The target is an anti-sigma factor antagonist from Nonomuraea, or possibly one domain of it. The site is a largely hydrophobic patch of helices and neighbouring loops, and the binder is a 117-residue nanobody.

Target sequence: MSARRSAPLSSRAGSSPAVVRLYGEIDLNTGDAVRQLLMDAIDAGDSVVVVDLSRVTFCDAGGLGVLIAAQHRARRRGVSLVLSSPGPQMVRLLEITGLDRNLPLMR

Starting binder: QVQLVESGGGLVQAGDSLRLSCAASGRTVTFSILGWFRQAPGKERERVASIIVILDSIDYADSVKGRFTISRDNAKRTLYLQMNTLKPEDTAVYYCAAVDRRNNVYWGQGTQVTVSS

The predicted pose of the binder on its target:
Amino acid sequence: MSARRSAPLSSRAGSSPAVVRLYGEIDLNTGDAVRQLLMDAIDAGDSVVVVDLSRVTFCDAGGLGVLIAAQHRARRRGVSLVLSSPGPQMVRLLEITGLDRNLPLMR
Amino acid sequence: QVQLVESGGGLVQAGDSLRLSCAASGRTVTFSILGWFRQAPGKERERVASIIVILDSIDYADSVKGRFTISRDNAKRTLYLQMNTLKPEDTAVYYCAAVDRRNNVYWGQGTQVTVSS
């Protein structure tokens, strides 16, 4: 039993989050495509879905609506929906609307 | 160019009601997000209620749910906060906020609400 720690067995088993990477503008015009991506990830069975916002260049009230709808579905499915790397504009909108309390941010 | 002015604050007793108004003046701007905030002495400003206009999505802070109602009158370009069953802990300066479609944020100057027990 001298080699009991050769490598961690898949410490990621059931713990790896699904990551949805979004790009460009999120508004009513792009909302249907973004909504479908998020809903598919939420429905795929992972317990955590991380939405990577690092490449998002614009998000307005319509875009927030998509995130709100995704959060409602995630809650119904027992999925943790987490936002990663929102830009300063989006942080301002999340704070004004109170969504920063309802959509956890990953630092 | 765009100004928000709050009114309707004052001194009331616990259990009373007040209605705050926030009127927009100056250049006509379509607002996409509207809200009420408050700041008590020695505390950070906190959100009280908000509307995401295009979604008709309203959210309240837990401390005011069931007692406060946010509403608006588009024709008058006025936002309201109906505050019922006021408590001493509701004492604060109340501010309205608005966000236009280009994400510019506008704040009012504030109106004092004081609730005595």

Every structure and binding outcome here comes from computation, with no experimental measurement behind it. Numbering is sequential along each chain and follows no antibody scheme. All swaps are in the binder, and each mutant is built on and compared with the running best, initially the starting design.

## Mutant 1

In the binder's CDR2, Ile52 rests on target Ala61 and Thr97, Ile54 on target Leu28 and Ala61, and Asp59 grazes target Thr97 and Asn102. In CDR3, Val99 meets target Leu93 and Ile96. Does Ile52Gln/Ile54Thr/Asp59Asn/Val99Ile improve, impair or maintain binding?

Result: It likely impairs it severely, and no reliable pose emerges. Putting polar groups against a greasy surface may be costly, though no swap is isolated.

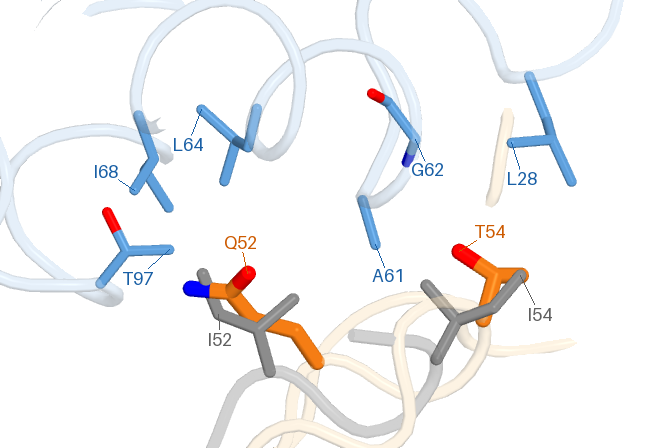
Ile52Gln and Ile54Thr near target Leu28, Ala61 and Thr97, with old side chains gray, new ones orange and target residues blue. Dashes in these pictures mark polar contacts in a single prediction; only those that persist from model to model count as bonds in the text.

## Mutant 2

Binder Ser32, Ser57 and Arg101 only brush target Ala61, Ile68 and Phe58, respectively. Asn103, in CDR3, hydrogen-bonds to the target's Cys59 backbone and Gln89, and lies against Leu93. Is Ser32Pro/Ser57Tyr/Arg101Leu/Asn103Lys bad news for binding?

Result: Yes, predicted binding falls. Tyr57 reaches target Ile68 and Leu99, Leu101 settles on target Phe58, Asp60 and Leu93, and binder Arg102 pairs with target Glu25. But Lys103 merely skims target Arg92, and binder Ile33 leaves Ala61. Losing the asparagine's hydrogen bonds may outweigh the gains.

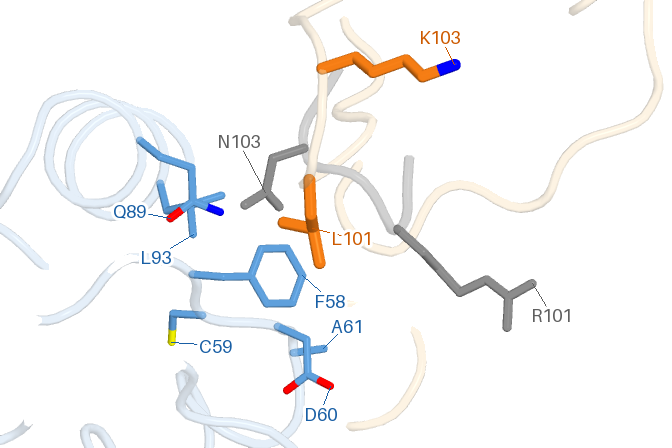
Asn103Lys and Arg101Leu near target Phe58, Cys59 and Gln89, with the old binder overlaid on the new pose.

## Mutant 3

Binder Ile33, in CDR1, sits on target Ala61 and Thr97, Leu55 covers target Gly65, and Asn103 bonds to target Cys59 and Gln89. Before ordering Ile33Leu/Leu55Met/Asn103Leu, should we expect it to hurt binding?

Result: Yes, predicted binding suffers badly, with no dependable placement. Leucine resembles asparagine in shape but lacks its hydrogen-bonding amide, which is one possible cause.

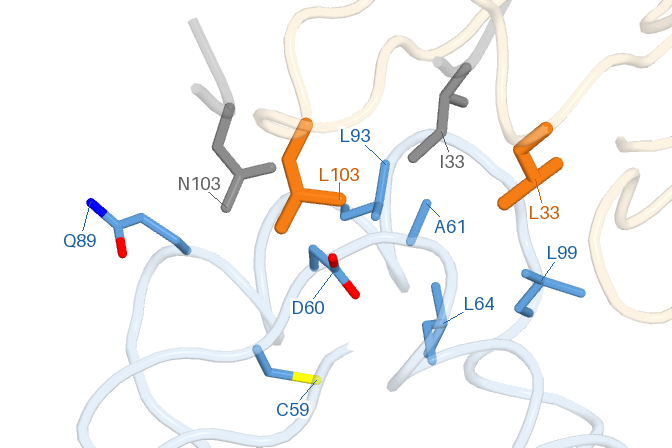
Asn103Leu and Ile33Leu near target Cys59, Ala61 and Gln89.

## Mutant 4

Binder Arg101, in CDR3, makes glancing contact with target Phe58. Estimate the effect of Arg101Ser: does binding rise, fall or hold?

Result: It likely holds. Serine brushes Phe58 just as lightly, suggesting that arginine's length and charge contribute little.

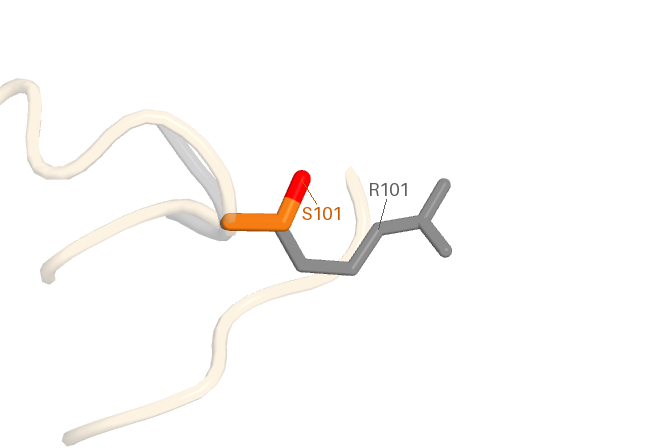
Arg101Ser, with no target residue close enough to draw.

## Mutant 5

Binder Ile54 leans on target Leu28 and Ala61, Arg101 skims Phe58, and Asn103 bonds to Cys59 and Gln89. Would Ile54Gly/Arg101Glu/Asn103Tyr be bad news?

Result: Yes, the prediction is far worse and the pose unresolved. Glycine removes a hydrophobic side chain, while tyrosine may be too large for asparagine's niche.

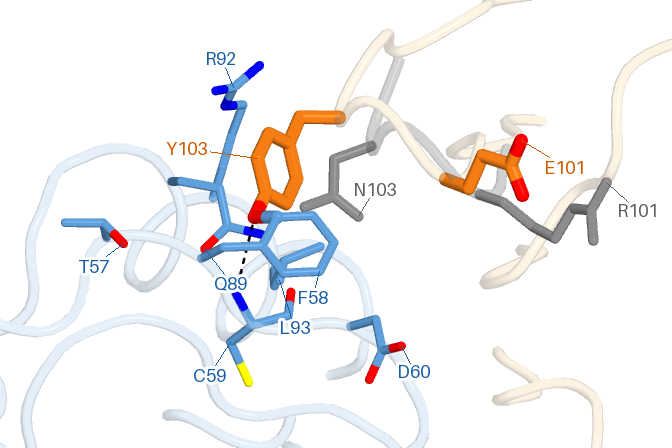
Asn103Tyr and Arg101Glu near target Phe58, Cys59 and Gln89.

## Mutant 6

Binder Thr30 has no lasting target contact, Ile33 meets target Ala61 and Thr97, and Ser57 grazes Ile68. If we order Thr30Ser/Ile33Ala/Ser57Leu, does binding suffer?

Result: Yes, heavily by prediction, and the binder cannot be placed with confidence. Ile33Ala is a plausible culprit, since a methyl group cannot fill isoleucine's space.

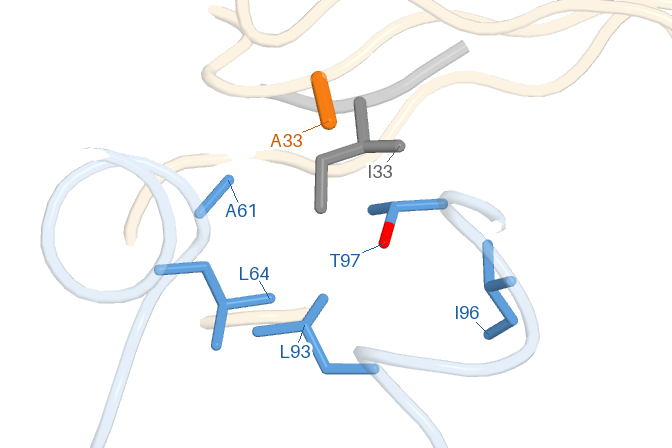
Ile33Ala near target Ala61, Leu64 and Thr97.

## Mutant 7

Binder Arg101 lies just within reach of target Phe58. Does Arg101Thr strengthen, weaken or preserve binding?

Result: It likely preserves it. Threonine makes no steady target contact, and binder Ile33 slips off Ala61 at no evident cost. Position 101 again looks peripheral.

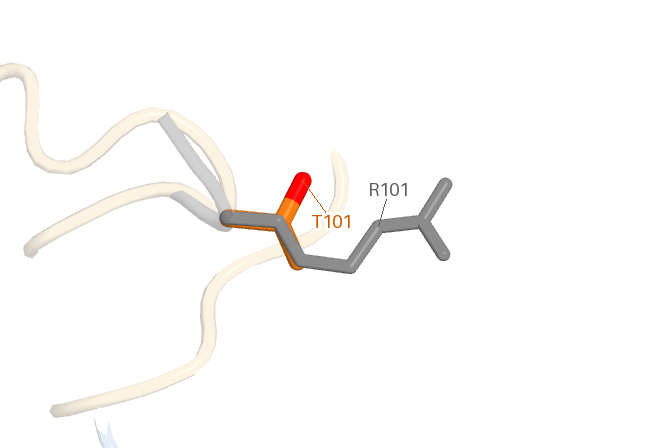
Arg101Thr, with no target residue near enough to show.

## Mutant 8

Binder Leu55 covers target Gly65, Ile58 has no stable contact, Arg101 brushes target Phe58, and Asn103 bonds to Cys59 and Gln89. Is Leu55Phe/Ile58Thr/Arg101Gly/Asn103Gly bad for binding?

Result: Yes, it is predicted to be much worse, with no trustworthy pose. The glycines remove the amide at 103 and may loosen CDR3.

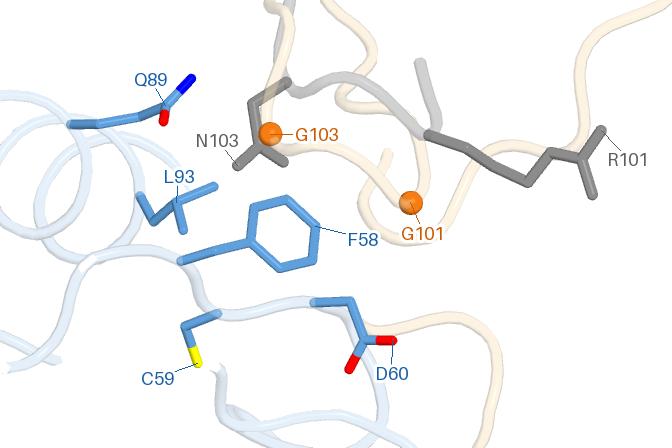
Asn103Gly and Arg101Gly near target Phe58, Cys59 and Gln89.

## Mutant 9

Binder Leu55 lies over target Gly65, Asp56 has no steady contact, Arg101 skims Phe58, and Val105 touches target Ile96. Before Leu55Phe/Asp56Asn/Arg101Lys/Val105Ile goes on the order sheet, does it hurt binding?

Result: No, it is predicted to help, and this becomes the running best. Phe55 spans target Gly62 and Gly65, where the absence of side chains leaves room for a ring. Ile105 reaches target Arg92 as well as Ile96. Asn56 and Lys101 make no lasting contact, so the added packing is the likelier explanation.

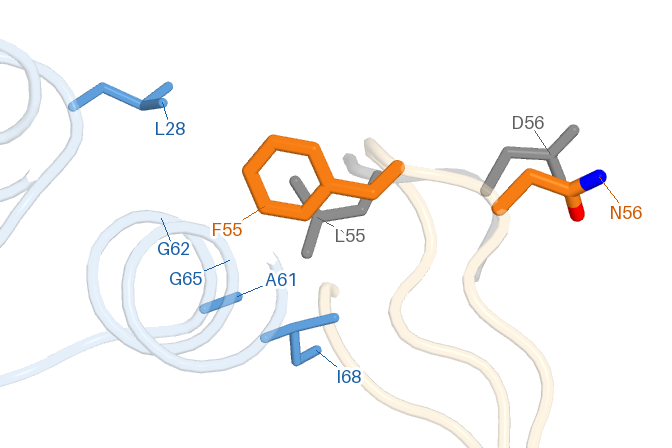
Leu55Phe and Asp56Asn near target Gly62, Gly65 and Ile68.

## Mutant 10

Binder Ser57, in CDR2, only grazes target Ile68. Estimate whether Ser57Arg improves, impairs or maintains binding: which is it?

Result: It likely improves it, and Arg57 joins the running best. The arginine lies along target Ile68 and Leu99 and hydrogen-bonds to the Thr97 backbone. A long side chain with a polar tip apparently bridges a gap that serine leaves open.

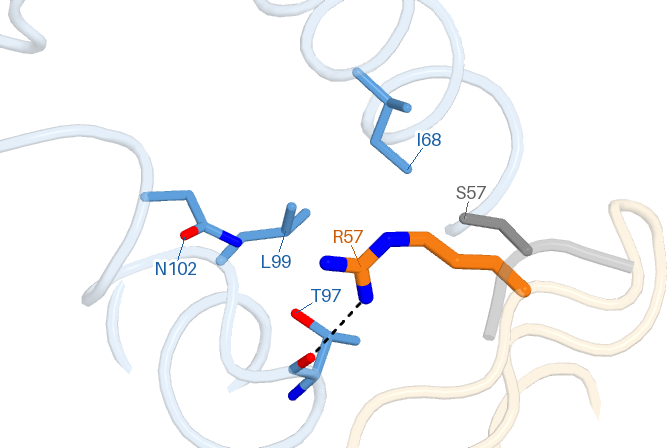
Ser57Arg near target Ile68, Thr97 and Leu99.

## Mutant 11

Binder Ile33 meets target Ala61 and Thr97, Phe55 covers Gly62 and Gly65, and Arg57 contacts Ile68, Leu99 and the Thr97 backbone. Is Ile33Leu/Phe55Leu/Arg57Met bad news?

Result: Yes, predicted binding drops steeply and the pose becomes uncertain. Methionine cannot supply arginine's hydrogen bond. Ile33Leu also appears in mutant 3, hinting that isoleucine's branching matters.

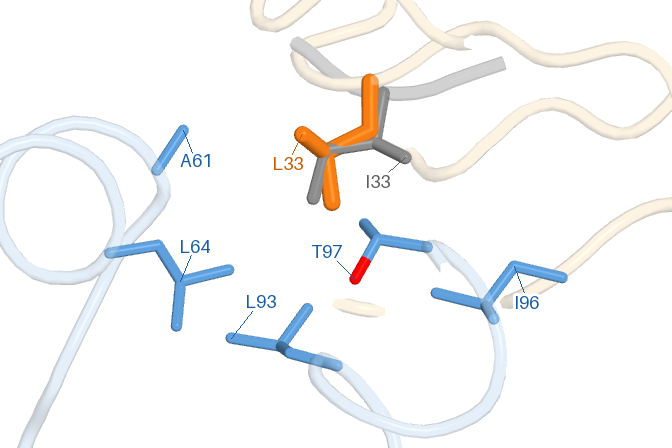
Ile33Leu near target Ala61, Leu64 and Thr97.

## Mutant 12

Binder Ser50, in CDR2, hydrogen-bonds to the target's Thr97 backbone, Ile54 touches Leu28, and Asn103 bonds to the Cys59 backbone. Would ordering Ser50Phe/Ile54Ala/Asn103Tyr cost us binding?

Result: Yes, the expected loss is large, and no credible pose remains. Bulky rings replace small backbone partners while position 54 shrinks; any of these could be responsible.

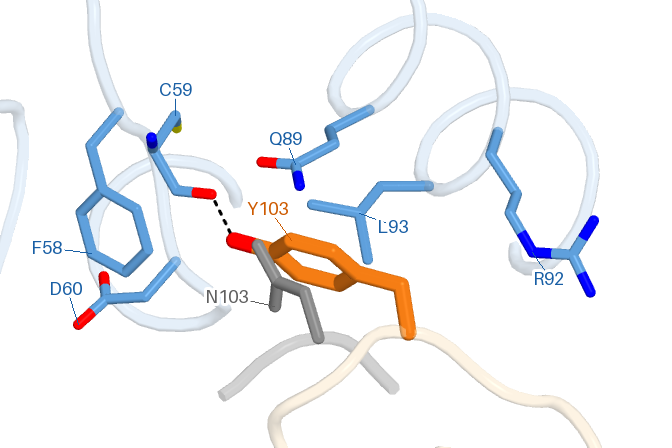
Asn103Tyr near target Cys59, Gln89 and Leu93.

## Mutant 13

Binder Ile52 rests on target Thr97, Ile54 on Leu28, and Ile105 on Arg92 and Ile96. Does Ile52Thr/Ile54Phe/Ile105Glu raise, lower or maintain binding?

Result: It likely lowers it sharply. Phe54 reaches target Leu28 and Gly62, and Glu105 forms a salt bridge with Arg92. However, Thr52 only brushes the target, and binder Arg57 loses its bond to Thr97. The salt bridge may not repay looser packing and a charge beside hydrophobic Ile96.

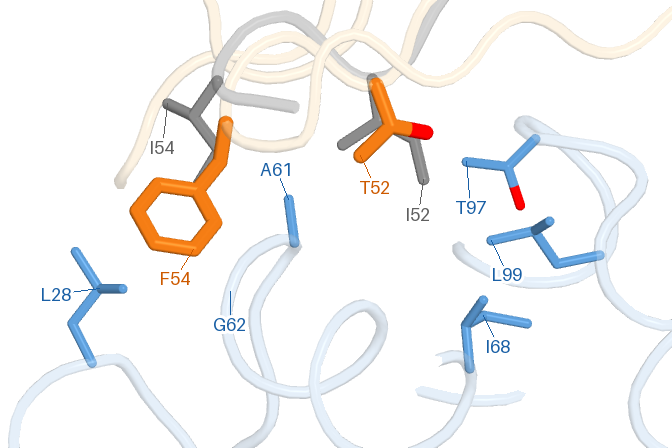
Ile54Phe and Ile52Thr near target Leu28, Gly62 and Thr97.

## Mutant 14

Binder Ser50 and Asn103 bond to the target backbone at Thr97 and Cys59, respectively, while Ile105 meets Arg92 and Ile96. Does Ser50Gly/Asn103His/Ile105Val spell trouble?

Result: Yes, the prediction is far poorer, with no settled pose. Valine at 105 gives a pose in the starting design, so suspicion falls on the lost hydroxyl and amide.

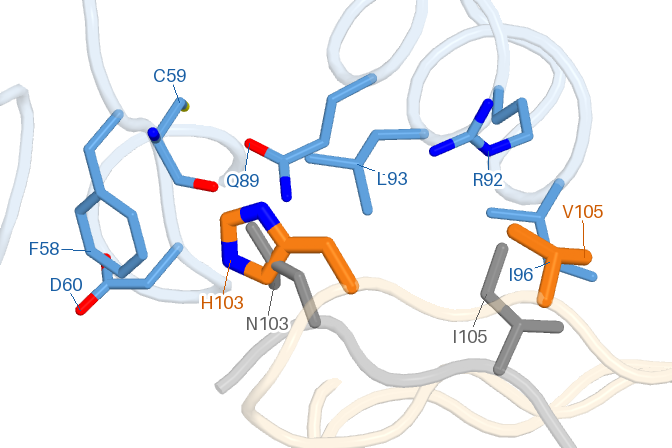
Asn103His and Ile105Val near target Cys59, Arg92 and Ile96.

## Mutant 15

Binder Asp59, in CDR2, lightly touches target Thr97, Gly98 and Asn102. Before we order Asp59Leu, is it likely to hurt?

Result: Yes, predicted binding suffers greatly. The leucine contacts target Thr97 and Leu99, but binder Arg57 loses both Leu99 and its Thr97 hydrogen bond, and binder Arg47 leaves Ile96. Aspartate may help position these arginines, whereas leucine may crowd them.

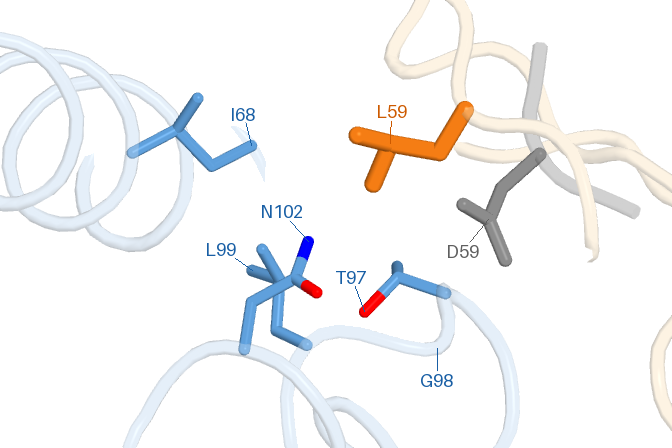
Asp59Leu near target Thr97, Leu99 and Asn102.

## Mutant 16

Binder Ser32 grazes target Ala61, Phe55 spans Gly62 and Gly65, and Arg57 contacts Ile68, Leu99 and the Thr97 backbone. Does Ser32Asp/Phe55Val/Arg57Tyr improve, impair or maintain binding?

Result: It likely improves it, and all three swaps enter the running best. Asp32 settles against Ala61, Val55 keeps Gly65, and Tyr57 covers Ile68 and Leu99 while hydrogen-bonding to target Asn102. Binder Ile52 and Ile54 regain Ala61, and Ile52 adds target Leu64. CDR2 may seat more closely, though no single swap can take the credit.

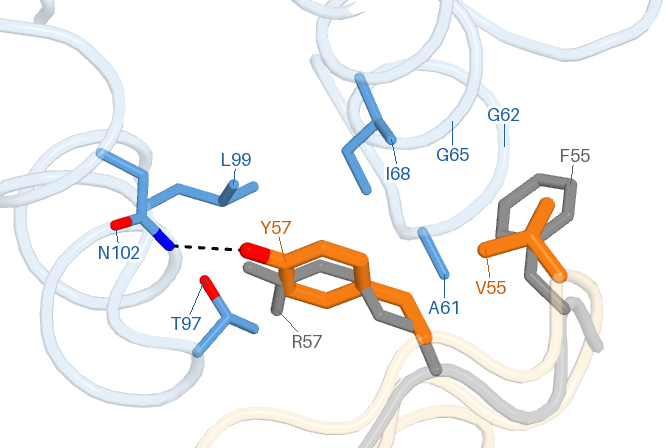
Arg57Tyr and Phe55Val near target Gly65, Ile68, Leu99 and Asn102.

## Mutant 17

Binder Ser50 sits against target Thr97 and hydrogen-bonds to its backbone. Is Ser50Lys bad news for binding?

Result: Yes, the predicted loss is severe, and no reliable pose survives. A long, charged side chain probably cannot fit this close contact or reproduce the hydroxyl's bond.

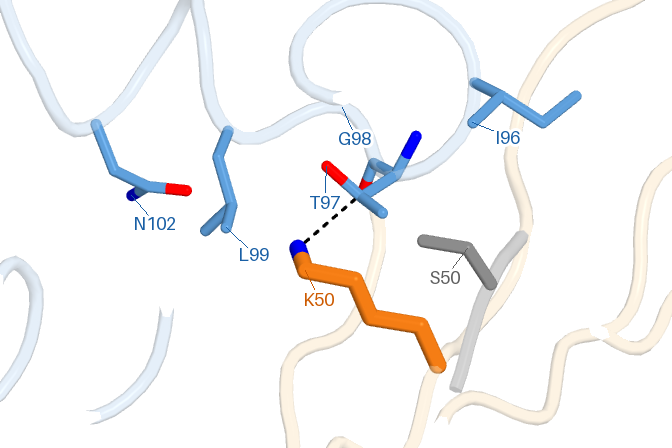
Ser50Lys near target Ile96, Thr97 and Gly98.

## What the target wants

The overall best is mutant 16, which carries Ser32Asp/Leu55Val/Asp56Asn/Ser57Tyr/Arg101Lys/Val105Ile relative to the start. It is predicted to bind far better, with a confidently modelled interface.

Final binder: QVQLVESGGGLVQAGDSLRLSCAASGRTVTFDILGWFRQAPGKERERVASIIVIVNYIDYADSVKGRFTISRDNAKRTLYLQMNTLKPEDTAVYYCAAVDKRNNIYWGQGTQVTVSS

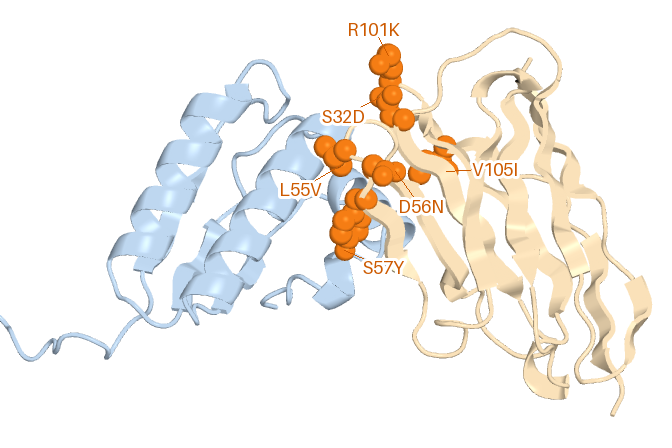
The whole final complex, with the target pale blue, the binder pale orange and side chains that differ from the start as orange spheres.

The predictions favor a hydrophobic centre. Binder Ile33, Ile52 and Ile54 together cover target Leu28, Ala61, Leu64 and Thr97, while binder Phe37, Val99 and Ile105 gather around target Ile96. Small polar residues secure the target backbone: Ser50 at Thr97 and Asn103 at Cys59. Every mutant altering Ile33, Ile52, Ile54 or Asn103 fares worse, although always alongside other swaps.

At binder position 57, the predictions favor a large side chain with a polar tip, arginine or tyrosine, that reaches target Ile68 and Leu99. Position 55 accommodates hydrophobic residues of several sizes over target Gly65, and position 101 is tolerant. Asp59, which hydrogen-bonds to target Asn102 in the final model, appears worth keeping.

The predictions argue against bulk or charge at binder position 50, leucine at 59, smaller or more polar replacements for the central isoleucines, and new contacts bought at the expense of existing hydrogen bonds.